A tryptophan stands out in this site, a broad aromatic side chain among strands rich in isoleucine, phenylalanine and histidine. It belongs to an FBD domain-containing protein from the Heliantheae alliance, and the binder is a 75-residue minibinder. All structures here are computed, not measured, and the binding effects, however plausible, are only predictions.

Target sequence: MLQQFLPKCPQLKHIILIGEQEDVDFVAEDKFTFFDLLQCVPMIQALGISDYYMKYLSAGGMPRKLPSSPLHLEHLFLHVCMTKQNETSSLLCMIMSSPLLVKIGLWVYGDEKLSAKKDVTNLDPNDYPDLKLDHLKTLKIEAASITDFMIDFVKLIMAKSPVLKMVQIKLYDSVSVNEELKMLKDLVQRQFPRASPSANLFIVRDKHDDI
Starting binder, the first template: MDFLIIYYNGKKKKLSIFPLDLKDLVTGDDDDDKENLKRFFKLLRKKISKKQKKKRKFIKEVVEDLVEEEKKKLK

Co-folded model of the target and the binder:
């Protein structure tokens, strides 16, 4: 369906993909990926992907960087399950492919069954010498869960974004005070590279919707 | 037309497409812009199940963010 429609619209600059289906895992059999999507819409400037399409587009895995990079993408908005390697790989691939990003908005959740597994992805900034987010001003995260990957991702973005002005992290009620304190210790008490020392880091609680 | 919201209903196996032009939502007058957004979201609620509050919130936040960026271009 999507792969039949989008090739007819190559001039699109702004897309929001929303899907609803209770069992999303068996929908991704044809392996339509973020790469296939972005080939259909080479002029894309803003992309919003809900949890259904994030699972769907990520099911086939992702390279470190898209062959079609650099993308013209300025705004990226994703629902992301940060306990799923396919989805974290897609997030990293999109960021690596999009040097013109001005704003990233993430709605983060996790599968409790998977949260006990160690994240094998290492986000040491020294392992990403070719990541340059020279235009990124804002990172916003709304989190229903905190993982080590999320904390490391925030550190990576802060290390690679020289004009960053704001990092805002809104924590939902499902995040415990102990998880919040662990994140604050990692982000505030530990030293890590910051490309924009004046960037504001806001961590707030939000009484709110399920993601 | 440079903006599409694409909605897939997996139960019905139906793809719905909502074209949008940011310039129709951004006029330079803050009161008109707020009213245009309210009309757009009211229409969207008719097309997307009320049970899908998470999806509607996601769309609202993305569209509001892009409208705000478009307003900055108008000064």
């Amino acid at each position: 369906m999507l792969q039949q429609f989008l090739p007819k619209c190559p001039q699109l600059k702004h897309i929001i993909l929303i899907g609803e289906q209770e069992d999303v895992d068996f929908v991704a059999e044809d392996k339509f990926t973020f790469f296939d999507l972005l080939q259909c819409v080479p002029m894309i400037q803003a992309l919003g992907i809900s949890d259904y399409y994030m699972k769907y587009l990520s099911a086939g895995g992702m390279p470190r960087k898209l062959p079609s990079s650099p993308l013209h993408l300025e705004h990226l908005f994703l629902h992301v399950c940060m306990t799923k390697q396919n989805e974290t790989s897609s997030l990293l691939c999109m960021i690596m492919s999009s040097p013109l990003l001005v704003k990233i908005g993430l709605w983060v959740y996790g599968d409790e069954k998977l949260s006990a597994k160690k994240d094998v992805t290492n986000l040491d900034p020294n392992d990403y010498p070719d990541l340059k987010l020279d235009h990124l001003k804002t990172l916003k995260i709304e989190a229903a869960s905190i993982t080590d990957f999320m904390i490391d991702f925030v550190k990576l973005i802060m290390a690679k974004s020289p004009v960053l002005k704001m990092v805002q992290i809104k924590l939902y009620d499902s995040v415990s005070v102990n998880e919040e304190l662990k994140m604050l210790k990692d982000l505030v008490q530990r030293q890590f590279p910051r490309a924009s020392p004046s960037a504001n880091l806001f961590i707030v609680r939000d009484k709110h919707d399920d993601i | 037309m440079d903006f599409l919201i694409i909605y897939y209903n997996g139960k019905k196996k139906k793809l719905s497409i909502f074209p949008l032009d940011l310039k129709d939502l951004v006029t330079g007058d803050d009161d008109d812009d707020k009213e245009n957004l309210k009309r757009f979201f009211k229409l969207l609620r008719k097309k997307i199940s009320k049970k899908q509050k998470k999806k509607r919130k996601f769309i609202k936040e993305v569209v509001e963010d892009l409208v705000e960026e478009e307003k900055k271009k108008l000064k």

That tryptophan is the target's W107. In the starting model, the binder's first strand pairs backbone to backbone with the target strand running from H14 to I18. The binder's second helix lies across the same sheet, with F58 against I16, I18, F77, H79 and W107. Charged target residues, including D51, K103 and E142, add chances for pairing.

### Y8S and K54N

Binder Y8 touches the target's M1, Y52 and Y53, while K54 forms a salt bridge with D51 and rests on H79. What if Y8 becomes a small serine and K54 a neutral asparagine? The design is predicted to bind less well, so the template stays. S8 keeps its backbone pairing but reaches only Y53, and N54 merely grazes E22. Lost aromatic contact and lost charge pairing may both contribute.

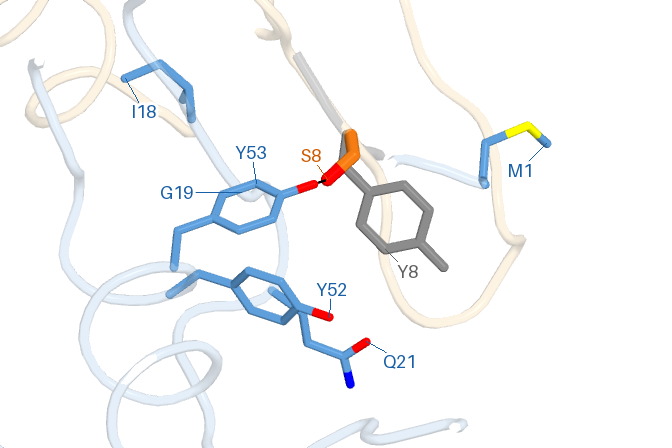
Close-up of Y8S beside target M1, I18, G19, Q21, Y52 and Y53, with the old side chain gray, the new one orange and the target's residues blue. Here and below, any dashes link polar atoms that lie close in one sampled model; the text goes by what most predictions agree on, which may be fewer bonds.

### N9D, I59T, V62A and L66F

N9 sits loosely near target E20. On the helix, I59 touches I16 and I18, V62 touches I16 and F77, and L66 touches A46 and H75. Can one larger side chain, F66, offset two smaller or more polar ones? By the model, this design is less likely to bind, and the template is unchanged. F66 gains H14, I16, L47 and F77, but T59 loses I16 and A62 loses F77. Polar T59 may suit this nonpolar patch poorly, though no mutation is isolated.

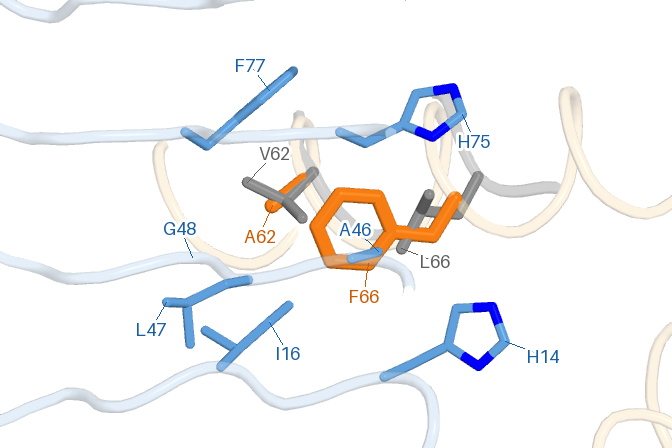
Close-up of L66F and V62A near target H14, I16, A46, L47, G48, H75 and F77.

### Y7L, L15V, L22E and E61S

Y7 lies along I18 and E20 and hydrogen-bonds to E20. L15 touches M1, L22 only brushes H14, and E61 hydrogen-bonds to W107 while sitting close to like-charged E142. How does the interface respond when all four change? The predicted loss is large, and the template remains. L7 keeps I18 but not E20, V15 and E22 have no lasting contact, and S61 still touches W107. Leucine cannot replace tyrosine's hydrogen bond, which may be part of the cost.

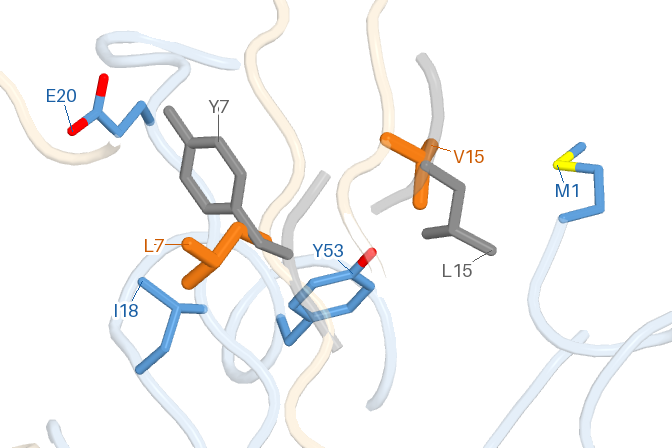
Close-up of Y7L and L15V near target M1, I18, E20 and Y53.

### K57L and F58Q

K57 forms salt bridges with E142 and D209 and a hydrogen bond to Y172. Its neighbor F58 lies against I16, I18, G48, I49, S50, F77, H79 and W107. What happens when the charge and the aromatic ring both go? The modelled interaction weakens, so the template holds. L57 finds no lasting partner and Q58 keeps only W107. A polar side chain probably fills this nonpolar pocket poorly, but K57L may share the blame.

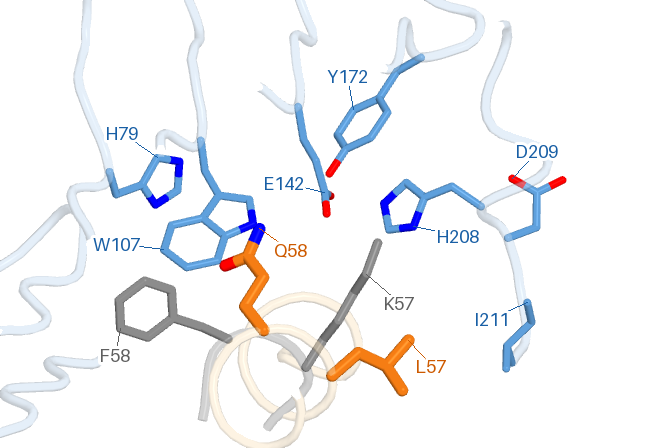
Close-up of F58Q and K57L near target W107, H79, E142, Y172, H208, D209 and I211.

### K57R and I59E

Here K57, with the same partners, becomes arginine and keeps its positive charge, while I59, which touches I16 and I18, becomes a negative glutamate. Does the pair help or hurt? It is predicted to be damaging, and the template carries on. R57 turns to H208, with a hydrogen bond, and E59 keeps only I18. A charge beside isoleucines is a likely problem, though the pair cannot prove it.

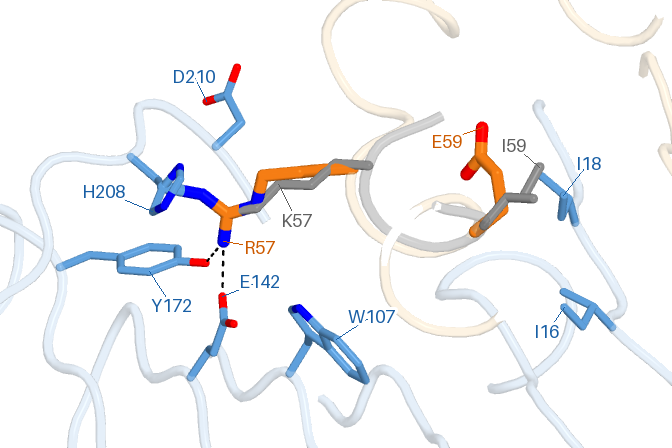
Close-up of K57R and I59E near target I16, I18, W107, E142, Y172, H208 and D210.

### D2E and F3H

D2 pairs through its backbone with K13 and H14, makes a further backbone hydrogen bond to H14, and touches K13. F3 leans on H14 and I16. Would a longer acid and a smaller, more polar ring serve as well? The model expects weaker binding, so the template is kept. E2 retains the pairing and K13 but not the extra bond. H3 gains a hydrogen bond to H14 and loses I16. These mixed changes do not settle which mutation matters.

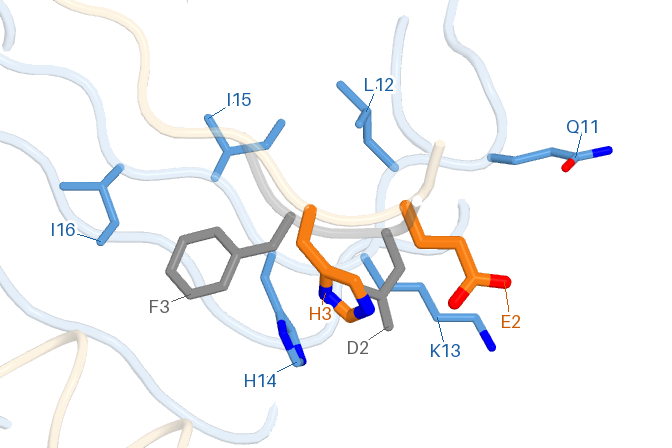
Close-up of D2E and F3H near target Q11, L12, K13, H14, I15 and I16.

### M1E, N9S, L22F and L66F

M1, N9 and L22 make only slight contact with L12, E20 and H14 respectively, whereas L66 touches A46 and H75. What do two added phenylalanines bring, alongside E1 and S9? Little overall: the set is predicted to be tolerated, with no clear gain, and the template stays. F22 now rests on H14, and F66 reaches H14, I16, A46 and F77. Elsewhere, F58 and I59 lose I16 and K54 loses its salt bridge with D51, which may cancel the benefit.

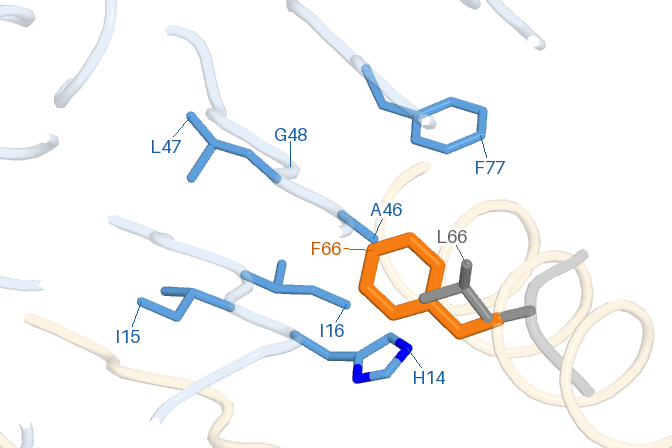
Close-up of L66F near target H14, I15, I16, A46, L47, G48 and F77.

### I5V, L15Y, F58E and I59D

I5 touches I16, L15 touches M1, F58 fills its broad pocket around I18, F77 and W107, and I59 covers I16 and I18. What if two of these nonpolar helix positions turn acidic while I5 shrinks and L15 grows? A large loss is predicted, and the template is untouched. The model no longer places the binder reliably, so no new contacts can be read. Two negative charges facing a nonpolar surface are a plausible cause, not an isolated one.

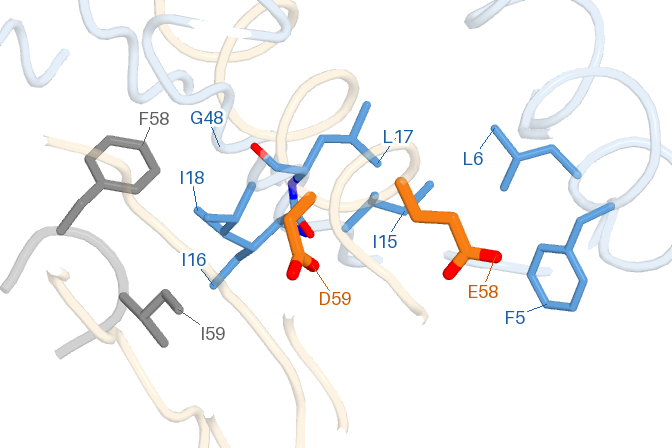
Close-up of F58E and I59D, with the variant laid onto the earlier design's pose, near target F5, L6, I15, I16, L17, I18 and G48.

### K55E

K55 touches I18 and S50 and forms a salt bridge with D51. Can its charge be reversed, even so close to an acidic target residue? This single mutation is predicted to be advantageous, and the design becomes the new template. E55 gives up the salt bridge and hydrogen-bonds to S50, while binder I48 now touches I18 and I59 loses I16. Those contacts alone do not explain the gain.

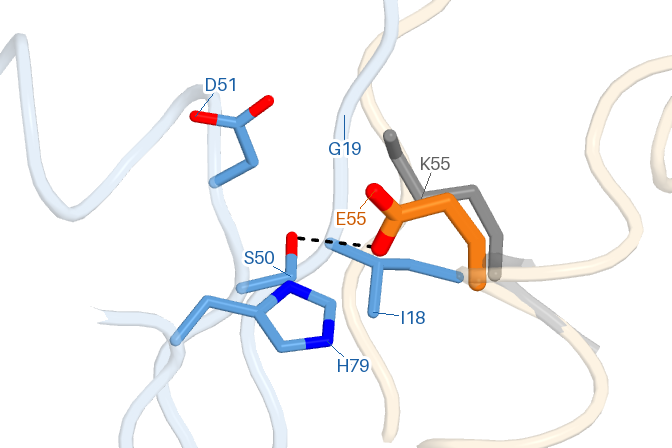
Close-up of K55E near target I18, G19, S50, D51 and H79.

### E55D

Is it the negative charge that counts, or glutamate's length? Shortening E55, which hydrogen-bonds to S50, to aspartate tests this. The mutation is predicted to be roughly neutral, so the template keeps E55. D55 loses S50, touches I18 and sits close to like-charged D51. Meanwhile I59 regains I16, which may help balance the account.

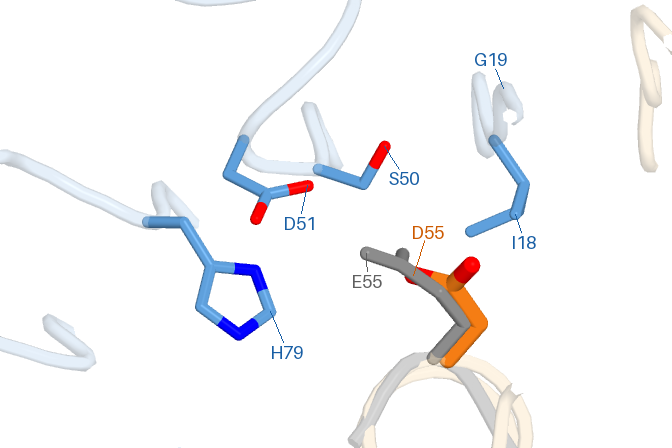
Close-up of E55D near target I18, G19, S50, D51 and H79.

### K53H

K53 has no lasting contact with the target. Does histidine find one? Only just, as H53 grazes D209. The model sees essentially no change in binding, and the template continues. With so little contact before or after, a small effect is unsurprising.

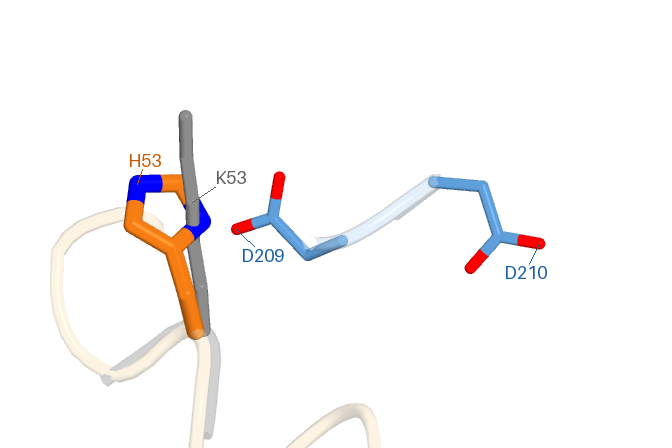
Close-up of K53H near target D209 and D210.

### I48T and D65I

I48 touches I18, and D65 lies against F77 and K103 with a salt bridge to K103. How does swapping a nonpolar residue for a polar one, and a charged one for a nonpolar one, play out? The design is predicted to bind less well, so the template is retained. T48 loses its contact, while I65 keeps both neighbors without the charge pairing. E55 also loses S50. The contacts cannot say which change dominates.

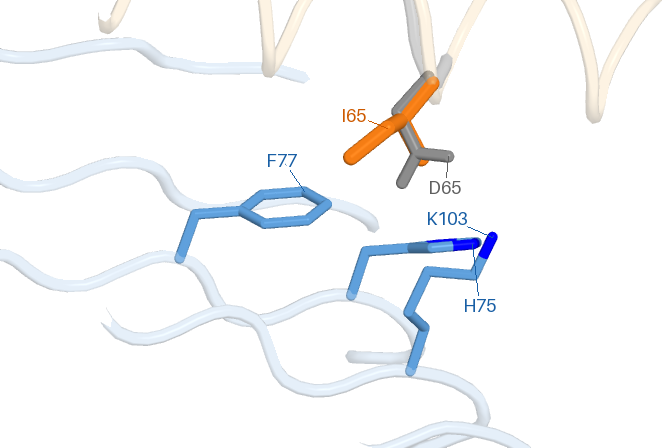
Close-up of D65I near target H75, F77 and K103.

### F3K, I6L, K57R and D65V

F3 touches H14 and I16, and I6 touches L2, F5 and L17. K57 pairs with E142 and Y172, and D65 with K103, beside F77. Can the interface absorb four changes here? By the model it can, with binding about level, and the template stays. K3 keeps H14, L6 keeps F5 and L17, R57 keeps Y172 and bonds to the backbone of D209, and V65 keeps F77 and K103. Much of the contact survives, which may explain the tolerance.

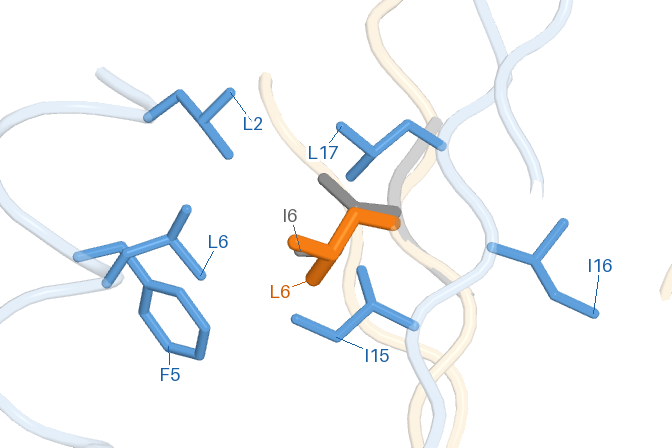
Close-up of I6L near target L2, F5, L6, I15, I16 and L17.

### M1P and F3L

M1 just reaches Q11 and L12, and F3 touches H14 and I16. What follows when the first becomes proline and the second a nonaromatic leucine? A gain is predicted, and this design becomes the template. P1 still only brushes L12, while L3 holds H14 and I16 and adds I15. A nonpolar side chain suits those isoleucines, but the credit cannot be divided, and D2 loses its contacts with K13.

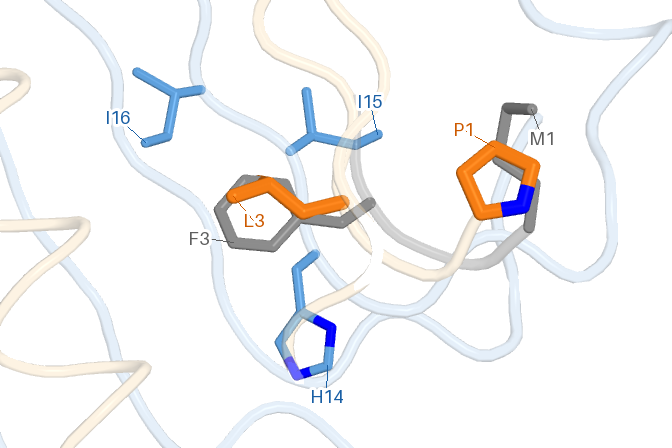
Close-up of F3L and M1P near target H14, I15 and I16.

### V62T and V63L

V62 touches I16 and F77, and V63 lies at the margin of I16. Does a more polar T62 matter beside a larger L63? The change is predicted to be tolerated, without improvement, so the template remains. T62 trades I16 for W107 and keeps F77, and L63 stays marginal. The exchange of neighbors may roughly even out.

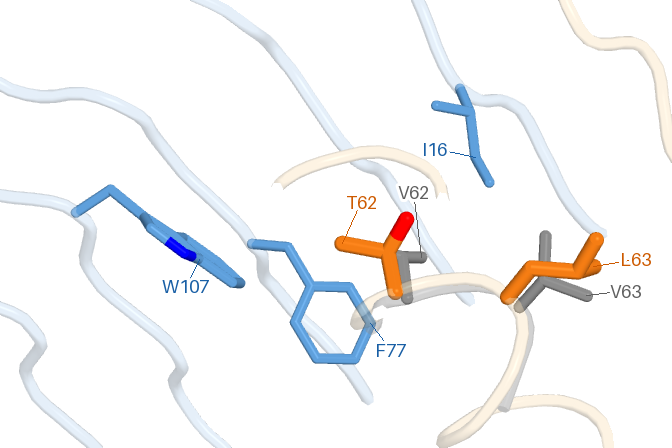
Close-up of V62T and V63L near target I16, F77 and W107.

### L15P, L43Y, I59L and L66I

L15 touches M1, L43 touches nothing on the target, I59 touches I18, and L66 touches H14. Can reshaping nonpolar side chains improve the fit? The modelled interaction gets stronger, and the design becomes the template. L59 covers both I16 and I18, I66 reaches H14, I16 and A46, P15 keeps M1, and Y43 remains without contact. The fuller nonpolar cover of I16 is a likely contributor, though the four mutations are not separated.

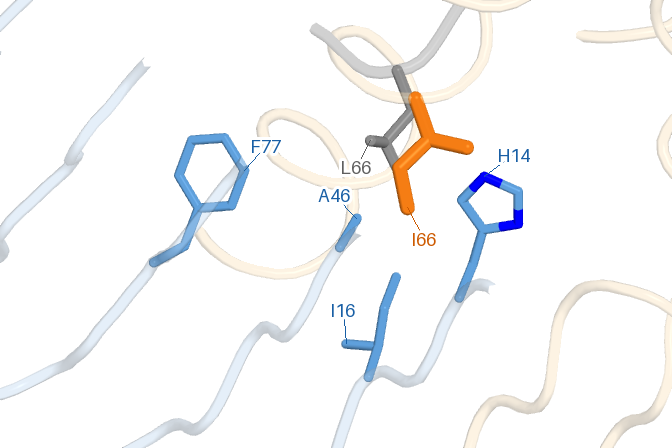
Close-up of L66I near target H14, I16, A46 and F77.

### I5Y

I5 touches I16 from the middle of the binder's first strand. Is there room for a large aromatic side chain? This lone mutation is predicted to be damaging, and the template stands. Y5 meets F5 and L12 and pairs through its backbone with H14 and I16, but D2 loses its backbone bonds to H14 and L3 loses H14. Tyrosine's size probably disturbs the strand's arrangement.

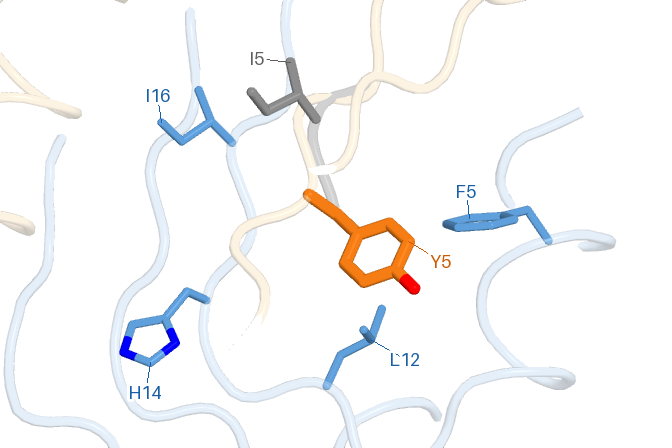
Close-up of I5Y near target F5, L12, H14 and I16.

### The best design and what this target wants

The best design is the one carrying P15, Y43, L59 and I66 on top of E55, P1 and L3. Its predicted binding is far stronger than the starting design's.

Final binder: PDLLIIYYNGKKKKPSIFPLDLKDLVTGDDDDDKENLKRFFKYLRKKISKKQKKERKFLKEVVEDIVEEEKKKLK

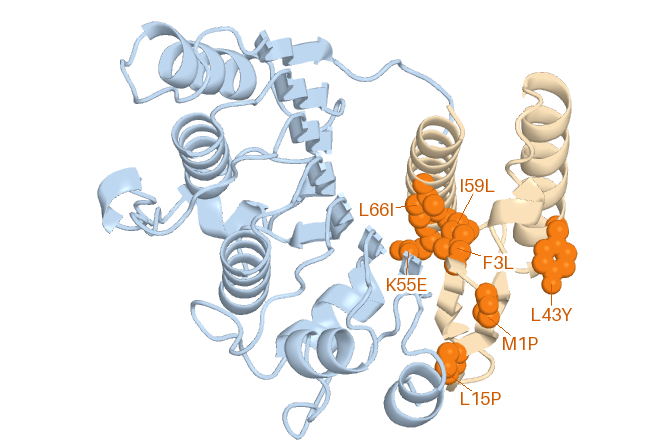
The whole final complex, target pale blue and binder pale orange, with side chains that differ from the start as orange spheres.

The predictions favor a first strand that pairs with target H14, I16, I18 and E20. Within it, position 5 wants isoleucine, since tyrosine alone is damaging. Position 3 does well with leucine; lysine is tolerated in company, and histidine appears only in a losing pair. Tyrosines at 7 and 8 reach E20 and Y52 to Y53, and designs that replace them lose.

On the helix, F58 is the nonpolar anchor between I18, F77 and W107. Glutamine and glutamate there appear only in losing designs, always with other changes. Position 59 favors isoleucine or leucine over threonine, aspartate or glutamate, with the same caution. Isoleucine at 66 belongs to the best design, while phenylalanine gives mixed results. At 62, valine serves well and threonine is tolerated.

Charge needs case-by-case care. E55 is the clearest single gain, despite nearby D51, and aspartate does about as well. K54 can pair with D51 and K57 with E142; arginine at 57 is tolerated in one group but part of a loss in another. D65 pairs with K103, yet valine is tolerated there in company. Above all, the predictions advise against putting polar or charged side chains on I16 and I18, or crowding the strand at position 5.